Mutating an antibody Fv against a carboxymuconolactone decarboxylase-like protein

One glutamate stands out on this target, a carboxymuconolactone decarboxylase-like domain-containing protein. It lies near the end of a helix, where both chains of the starting antibody Fv converge on it. All the structures and binding effects described here come from computation, and none has been measured.

Target sequence: MNKVEKFNDYRTRMNEKIMAADNKVIKRFFNLDTNAYQQGALNVKTKEMLGLACSMVLRCDDCVKYHLGKCQECGVTDEEVYEVFAIANLIGGSIVIPHFRRAVEYWEELKIS

Starting Fv: VH: QVQLVESGGGVVQPGRSLRLSCAASGFTVSDYSMHWVRQAPGKGLEWVAVIRHEGGMKYYADSVKGRFTISRDNSKNTLYLQMNSLRAEDTAVYYCARAEGPKGPGFRYMDIWGQGTMVTVSS VL: DIQMTQSPSTLSASVGDRVTITCRASQSIYLRLAWYQQKPGKAPKLLIYKASTLHSGVPLRFSGSGSGTEFTLTISSLQPDDFATYYCQQRSYPITFGQGTKVEIK

A model of the two together, with the target as the first chain:
Amino acid sequence: MNKVEKFNDYRTRMNEKIMAADNKVIKRFFNLDTNAYQQGALNVKTKEMLGLACSMVLRCDDCVKYHLGKCQECGVTDEEVYEVFAIANLIGGSIVIPHFRRAVEYWEELKIS
Amino acid sequence: QVQLVESGGGVVQPGRSLRLSCAASGFTVSDYSMHWVRQAPGKGLEWVAVIRHEGGMKYYADSVKGRFTISRDNSKNTLYLQMNSLRAEDTAVYYCARAEGPKGPGFRYMDIWGQGTMVTVSS
Amino acid sequence: DIQMTQSPSTLSASVGDRVTITCRASQSIYLRLAWYQQKPGKAPKLLIYKASTLHSGVPLRFSGSGSGTEFTLTISSLQPDDFATYYCQQRSYPITFGQGTKVEIK
């Protein structure tokens, strides 16, 4: 499996286990996440780019992979995604750069997926 | 055998509501992204909506946002399209379709289609 | 939104002809394109996905090529079963189809 398939498979399998715990607080948290990214005053594409920028500043590599996948679903272009990366890198400083490199690698894999 | 069967189409007046159903057999609806695609008489294909397998995320065409709601009932293995405030331009055959594969890039290419159900919106 | 423009809108051809249908995207979609065949009164059938990968059971005379903004569906030797309307589809939300290319008997 390529990197995208591996990540999606892992995330799906682990989320199934998480939801199977049947914990009310956990289920509500996941529902809030879904609701936050639905169409509202901002469209889904914009919200996913916001999630990407925040995830990158927080240096959560799996969060970055997730939002890159969502950006690809919404038709985000190279030009747009690099503007998001640029803002995140500016805000987070050089510590973001290793995560930025991993994000670029994953984005390139998404293009051929 | 994998199959999708639409129902609930008919003739309705503008401004009215209609709910389409799509019964799935041979696979579990919640494992796949499920789509509605419509085709006006003599016209091309127009994508309407999707409900994603993971998390139940929904996307809509601009022409139907705020009026149509896609949903599924996993216990009945059935996909729905609630169509409110119908307009003459909503007149079309409505197909439900399954995206290929529950994971990977194939799941947004529609490999299984139903036969379609006709919706006619006229006075 | 990504607009998909097909050409030609209608194509007249004879059995045995090589047929080429073109699809152009308003922005790069990389390899994220599918082709569908539709006969009158029937649901569409998936022919090709990921620009060039044949779907299971599709005859080898069908092929797809292209990347970025320009894509081509080719039928190497047209058969009677191939007279139909063909649609390209890009897979980013909102999903959009080309307007269709009708292949008719000359």

Numbering runs sequentially along each chain and follows no antibody scheme. Antibody residues are labelled heavy or light, and unlabelled residues belong to the target.

The glutamate is E73. In the starting model it forms a salt bridge with heavy R52, a hydrogen bond with heavy Y59 and a backbone hydrogen bond with light Y93. The heavy chain also reaches D9 and R11 on an early helix, while the light chain covers Q72, G75, D78 and the target's C-terminus. Each variant is built on the best design so far and compared with it.

1. Light S92K, in CDR-L3, leaves predicted affinity severely compromised. The serine hydrogen-bonds to the backbone of Q72, whereas the lysine variant cannot be placed reliably on the target. A short hydroxyl side chain suits a close approach to a main chain, and a long, charged one may simply not fit. The starting design stays.

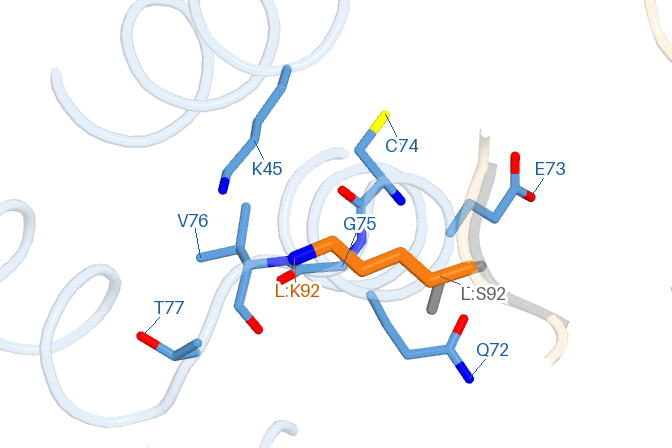
Light S92K laid onto the earlier design's pose near Q72, E73 and G75, with the old side chain gray, the new one orange and target residues blue. Dashes in these pictures mark polar contacts in a single prediction; the discussion ignores those that don't recur across predictions.

2. Following light R91Y, one position earlier in the loop, the Fv is predicted to bind far less tightly. The arginine donates a hydrogen bond to the backbone of S113, the target's last residue, and with tyrosine no dependable binding mode emerges. A rigid, neutral ring is probably a poor substitute for a flexible cation in this spot, so the arginine is kept.

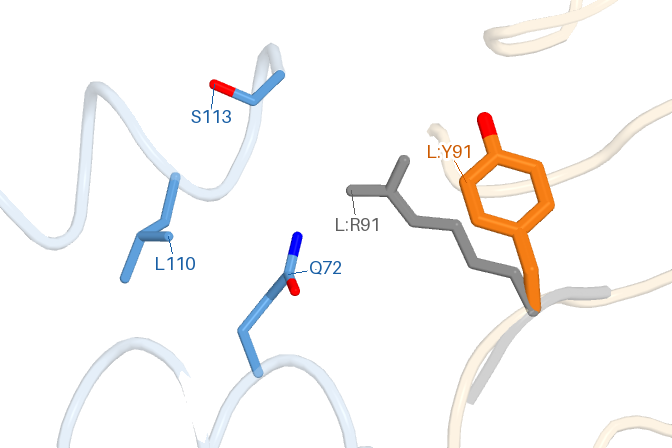
Light R91Y with target Q72, L110 and S113.

3. For heavy E54Y, in CDR-H2, the computed verdict is strongly detrimental. The glutamate forms a salt bridge with R11, but the tyrosine variant has no trustworthy pose. The mutation removes a charge and adds a ring against a helix at the same time, and this result cannot tell us which matters more. It is dropped.

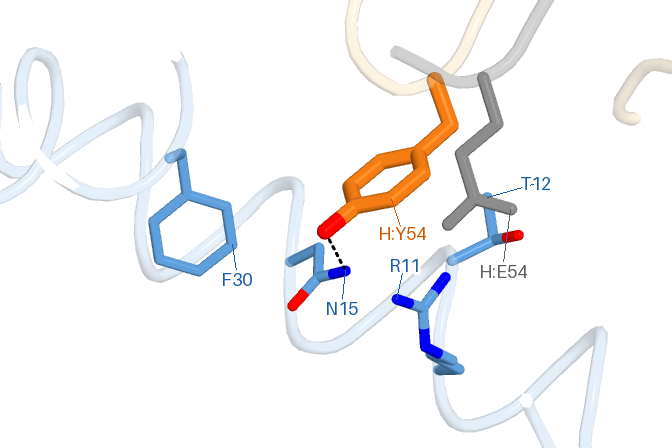
Heavy E54Y with target R11, T12, N15 and F30.

4. Heavy E54T together with light S92P is probably much looser than the best design so far, by prediction. The original residues bond to R11 and the Q72 backbone, respectively, and the double mutant finds no convincing position. Threonine is short and branched, while proline lacks the serine hydroxyl and constrains the loop. Either could be responsible, and neither is kept.

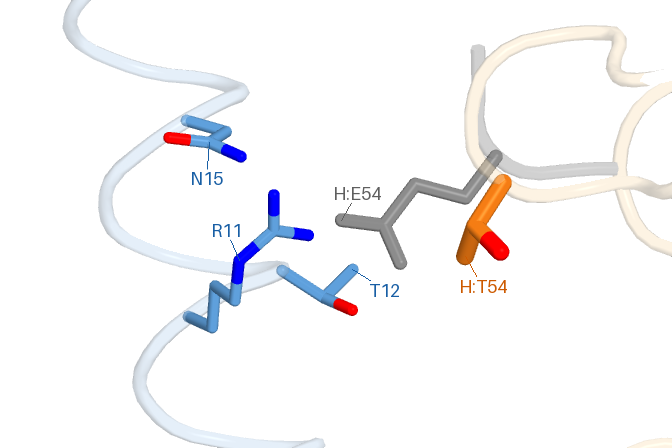
Heavy E54T laid onto the earlier design's pose, with target R11, T12 and N15.

5. With light Y93F, in CDR-L3, predicted affinity is essentially unaltered. Phenylalanine rests against E73 as the tyrosine does and preserves the backbone-to-backbone hydrogen bond, while heavy Y59 gains a contact with C74. The ring and main chain seem to do the work here, with little help from the hydroxyl. As nothing is gained overall, the tyrosine stays.

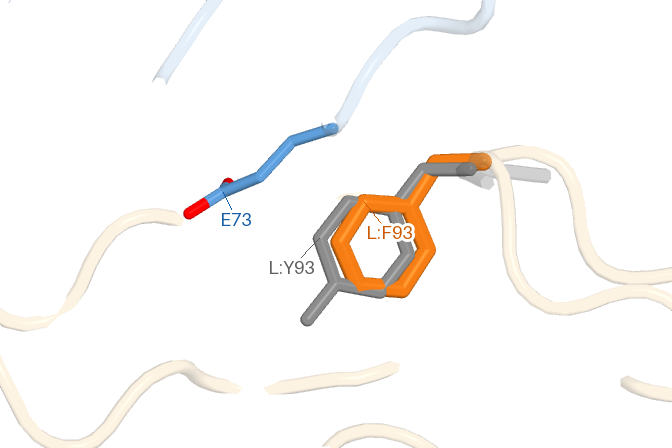
Light Y93F with target E73.

6. After heavy K103H, in CDR-H3, the Fv is expected to bind about as tightly as before. The lysine forms a salt bridge with D9, which the shorter, mostly neutral histidine only grazes. Light K50 also loses its hydrogen bond to the I112 backbone. Neither bond appears essential in this pose, perhaps because water competes well for such partners. The mutation is not adopted.

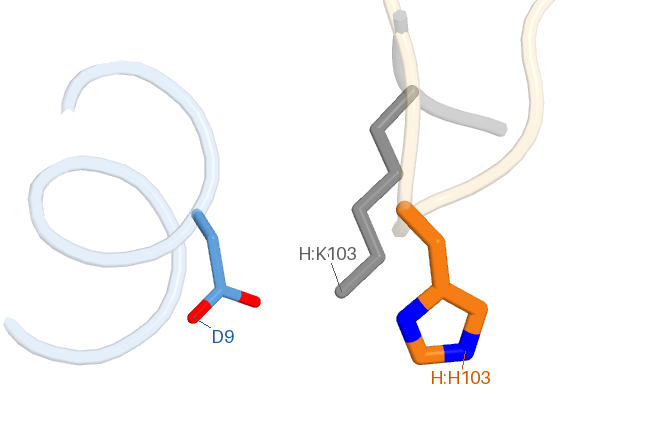
Heavy K103H with target D9.

7. Heavy E54W comes out as highly detrimental in the prediction. The glutamate's salt bridge to R11 is given up, and the complex can no longer be modelled with confidence. Both aromatic replacements now have the same outcome, which suggests limited room beside this helix, although both also remove the charge. The starting design remains the best so far.

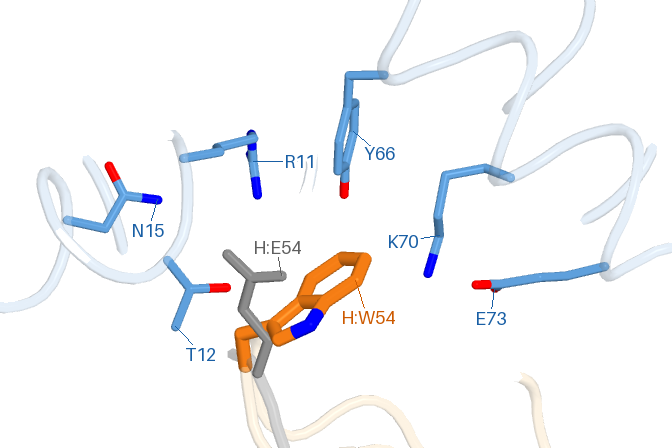
Heavy E54W with target R11, T12, N15, Y66, K70 and E73.

8. The pair heavy R52E and heavy K103G is predicted to be indistinguishable from the best design so far. In CDR-H2, heavy R52 pairs with E73 but sits near the like charge of K70. Glutamate reverses the arrangement, pairing with K70 and sitting near E73, and heavy Y59 moves its hydrogen bond from E73 to K70. The glycine gives up the D9 salt bridge and merely brushes T12. Heavy M57 loses contact with V44, and light K50 with the I112 backbone. One attraction and one repulsion seem to have been traded for their opposites, though the two mutations could also offset each other. Neither is carried forward.

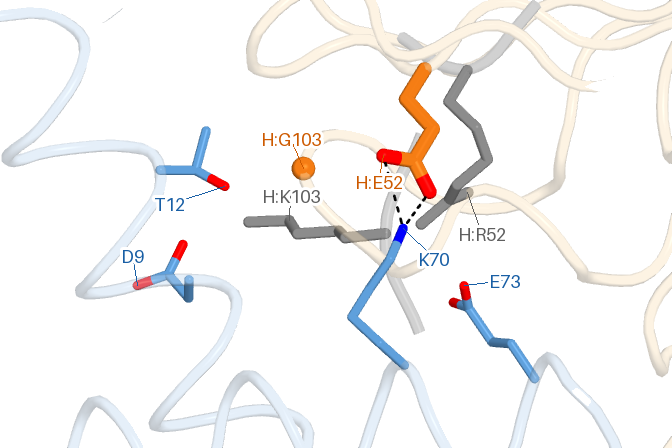
Heavy R52E and heavy K103G with target D9, T12, K70 and E73.

9. Heavy R52L leaves the computed affinity about where it is. Leucine hardly reaches K70 or E73, so the salt bridge and the repulsion vanish together. The heavy M57 contact with V44 and the light K50 bond to I112 are again lost. A charge between two opposite charges plausibly earns little net benefit, which would explain why removing it costs so little. The arginine stays.

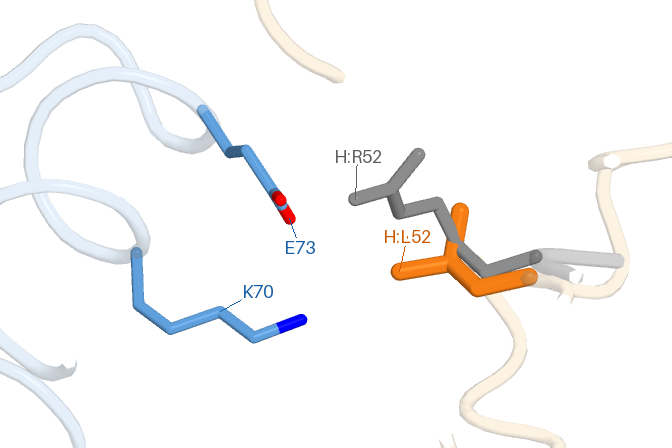
Heavy R52L with target K70 and E73.

10. Following heavy G104Q, in CDR-H3, the Fv is predicted to bind more tightly. The glycine just skims E5, and the glutamine has no persistent contact of its own. The changes are around it: heavy K103 gains a salt bridge with E16 and heavy P105 settles against N8, while heavy M57 leaves Y37, Q38 and V44. Glycine permits many backbone conformations, so replacing it may bias the loop toward one that fits the early helix. This variant becomes the best design so far.

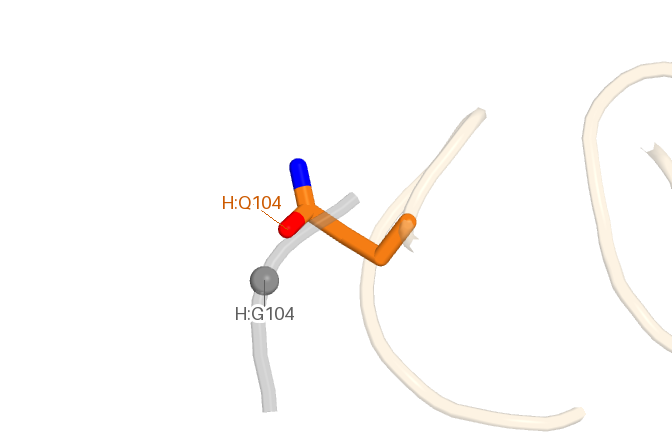
Heavy G104Q, with the old binder laid onto the new pose and no target residue close enough to be drawn.

11. For heavy R52E combined with heavy G55L, the computed verdict is beneficial. The glutamate pairs with K70, this time without a close approach to E73. Leucine lies against F30, giving that aromatic ring a hydrophobic partner where glycine makes no lasting contact. Heavy E54 gains contact with N15 and heavy M57 with T34. At E73, the heavy R52 salt bridge and a heavy F107 contact go, but light R91 forms a new salt bridge. The leucine is a tempting explanation, given variant 8, but it is not tested alone and the background has changed. Both mutations are carried forward.

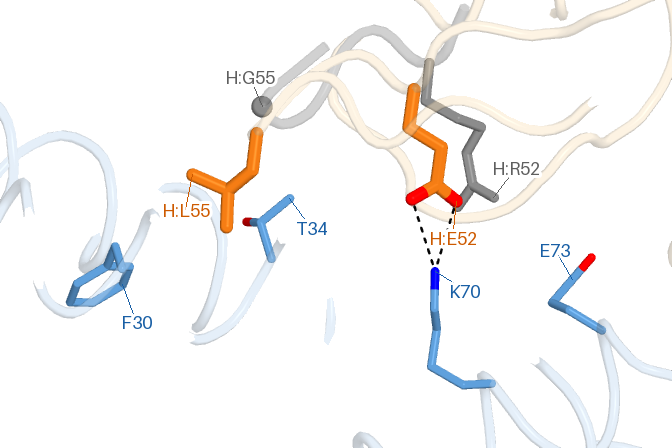
Heavy R52E and heavy G55L with target F30, T34, K70 and E73.

12. Light R32N with light K50S is modelled as much looser than the best design so far. Light R32, in CDR-L1, now lies along Q72, hydrogen-bonds to it and forms a salt bridge with E73. Light K50, in CDR-L2, bonds to the I112 backbone and touches S113. With the shorter, neutral pair there is no reliable pose. Lost reach and lost charge are both plausible causes, and the original residues stay.

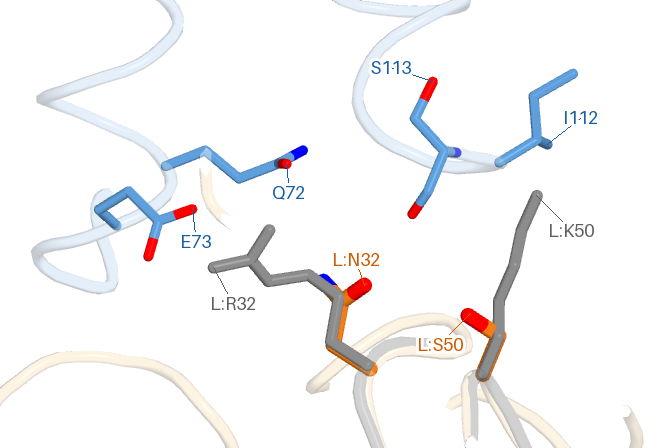
Light R32N and light K50S laid onto the earlier design's pose, with target Q72, E73, I112 and S113.

13. With light R32M and light K50M, predicted affinity is badly compromised. Methionine retains much of the length of these side chains but cannot reproduce their polar bonds to Q72, E73 and the I112 backbone, and the pose is again uncertain. Length alone appears insufficient at one or both positions. The pair is discarded.

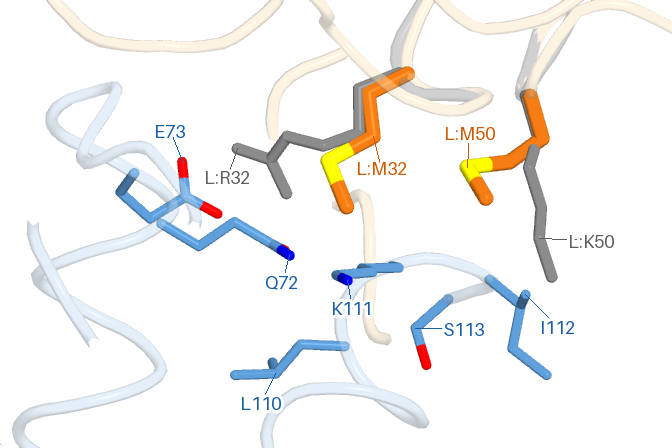
Light R32M and light K50M laid onto the earlier design's pose, with target Q72, E73 and L110 through S113.

14. After light R32G alone, the Fv is expected to bind far less tightly. No side chain remains to engage Q72 or E73, and no credible complex is found, even with light K50 intact. Losing the arginine could therefore account for the previous two results, although glycine may also loosen the loop. How much the lysine matters remains open. Light R32 is retained.

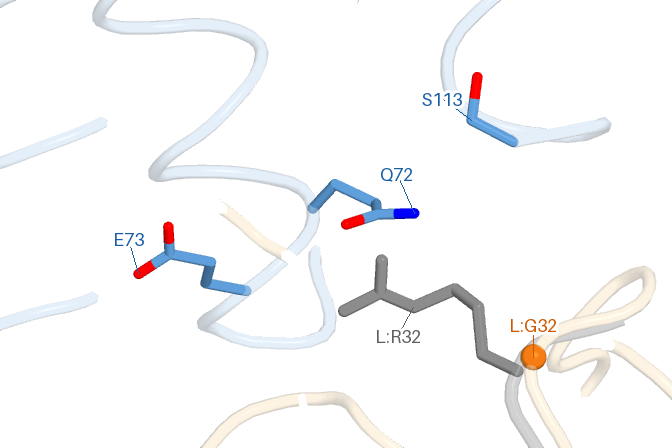
Light R32G with target Q72, E73 and S113.

15. Heavy E54Q is computed to be beneficial. By this stage the glutamate both pairs with R11 and bonds to N15. Glutamine loses the salt bridge but keeps the N15 hydrogen bond and contact, lies against T12 and bonds to its backbone. Heavy H53 also meets T12, and heavy Q104 gains a hydrogen bond to N8. An amide is about the size of the carboxylate but can donate hydrogen bonds as well as accept them, which likely suits this helix face. The charge is thus dispensable in this background, hinting that shape counts against the earlier aromatic replacements. This becomes the best design so far.

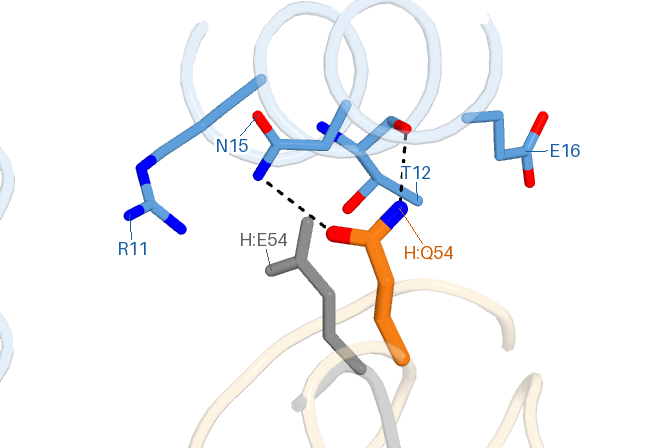
Heavy E54Q with target R11, T12, N15 and E16.

16. Heavy V29F with heavy K103G is predicted to be far looser than the best design so far. Neither valine nor phenylalanine makes steady target contact from CDR-H1. The lysine, however, now pairs with E16, lies on T12 and bonds to it through its backbone, and glycine does none of this. Heavy Q104 loses N8, the heavy F107 backbone and light R91 lose their bonds to E73, and heavy E52 comes near that like charge. New contacts from heavy M57 to Q38 and heavy R108 to Q72 do not compensate. The lysine may matter more in this pose than in variants 6 and 8, or the phenylalanine may distort the loops from within. Neither mutation is kept.

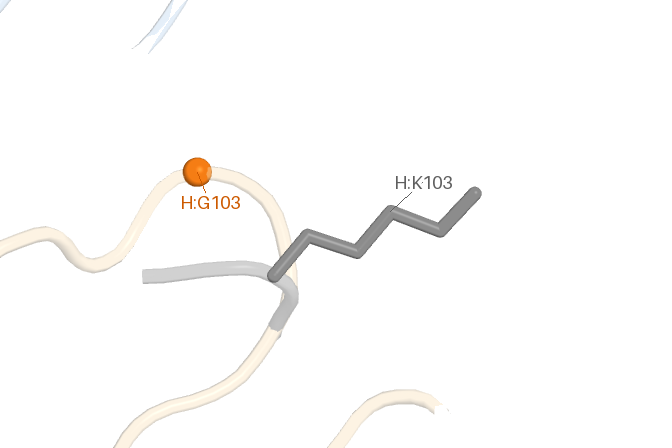
Heavy K103G, with the old binder laid onto the new pose and no target residue close enough to be drawn.

17. Heavy D31G, in CDR-H1, lowers the predicted affinity. The aspartate sits near the like charge of E16 and glycine makes no stable contact, so the local change does not explain the loss. Elsewhere, heavy H53 gains a hydrogen bond to T12 and heavy Q104 one to the E5 backbone. However, heavy K103 loses its E16 salt bridge, heavy F107 and light R91 lose their bonds to E73, and heavy E52 approaches E73. The aspartate may help hold the loops in register, and it stays.

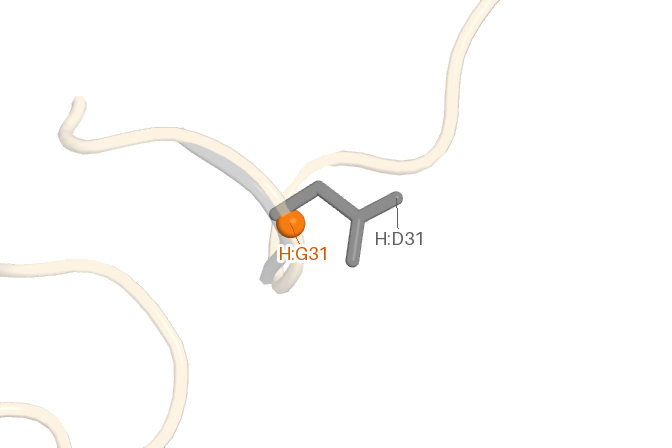
Heavy D31G, with no target residue close enough to be drawn.

The best design overall is variant 15, which carries heavy R52E, E54Q, G55L and G104Q with the light chain unchanged. It is predicted to bind far better than the starting Fv, and its modelled interface is confident.

Final Fv: VH: QVQLVESGGGVVQPGRSLRLSCAASGFTVSDYSMHWVRQAPGKGLEWVAVIEHQLGMKYYADSVKGRFTISRDNSKNTLYLQMNSLRAEDTAVYYCARAEGPKQPGFRYMDIWGQGTMVTVSS VL: DIQMTQSPSTLSASVGDRVTITCRASQSIYLRLAWYQQKPGKAPKLLIYKASTLHSGVPLRFSGSGSGTEFTLTISSLQPDDFATYYCQQRSYPITFGQGTKVEIK

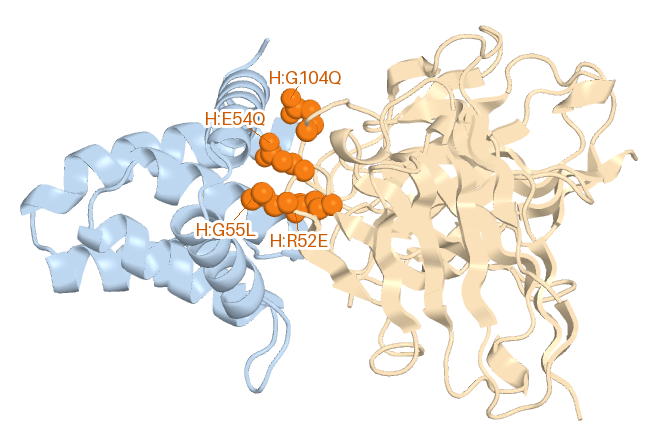
The final complex, with the target pale blue, the Fv pale orange and side chains that differ from the start as orange spheres.

For this target, the predictions favor a binder that holds Q72 and E73 with arginines at light 32 and 91, a small serine at light 92 and backbone hydrogen bonds from light 93 and heavy 107. Tyrosine and phenylalanine serve about equally at light 93. Along the N8 to E16 helix, they favor a slim amide at heavy 54 and glutamine over glycine at heavy 104, with the lysine at heavy 103 best left facing E16. Leucine at heavy 55 against F30 and glutamate at heavy 52 against K70 are supported as a pair. They argue against bulky rings at heavy 54 or light 91, lysine at light 92 and any of the neutral replacements tried at light 32. They also caution against glycine at heavy 31, where relieving an apparent repulsion comes with the loss of bonds elsewhere.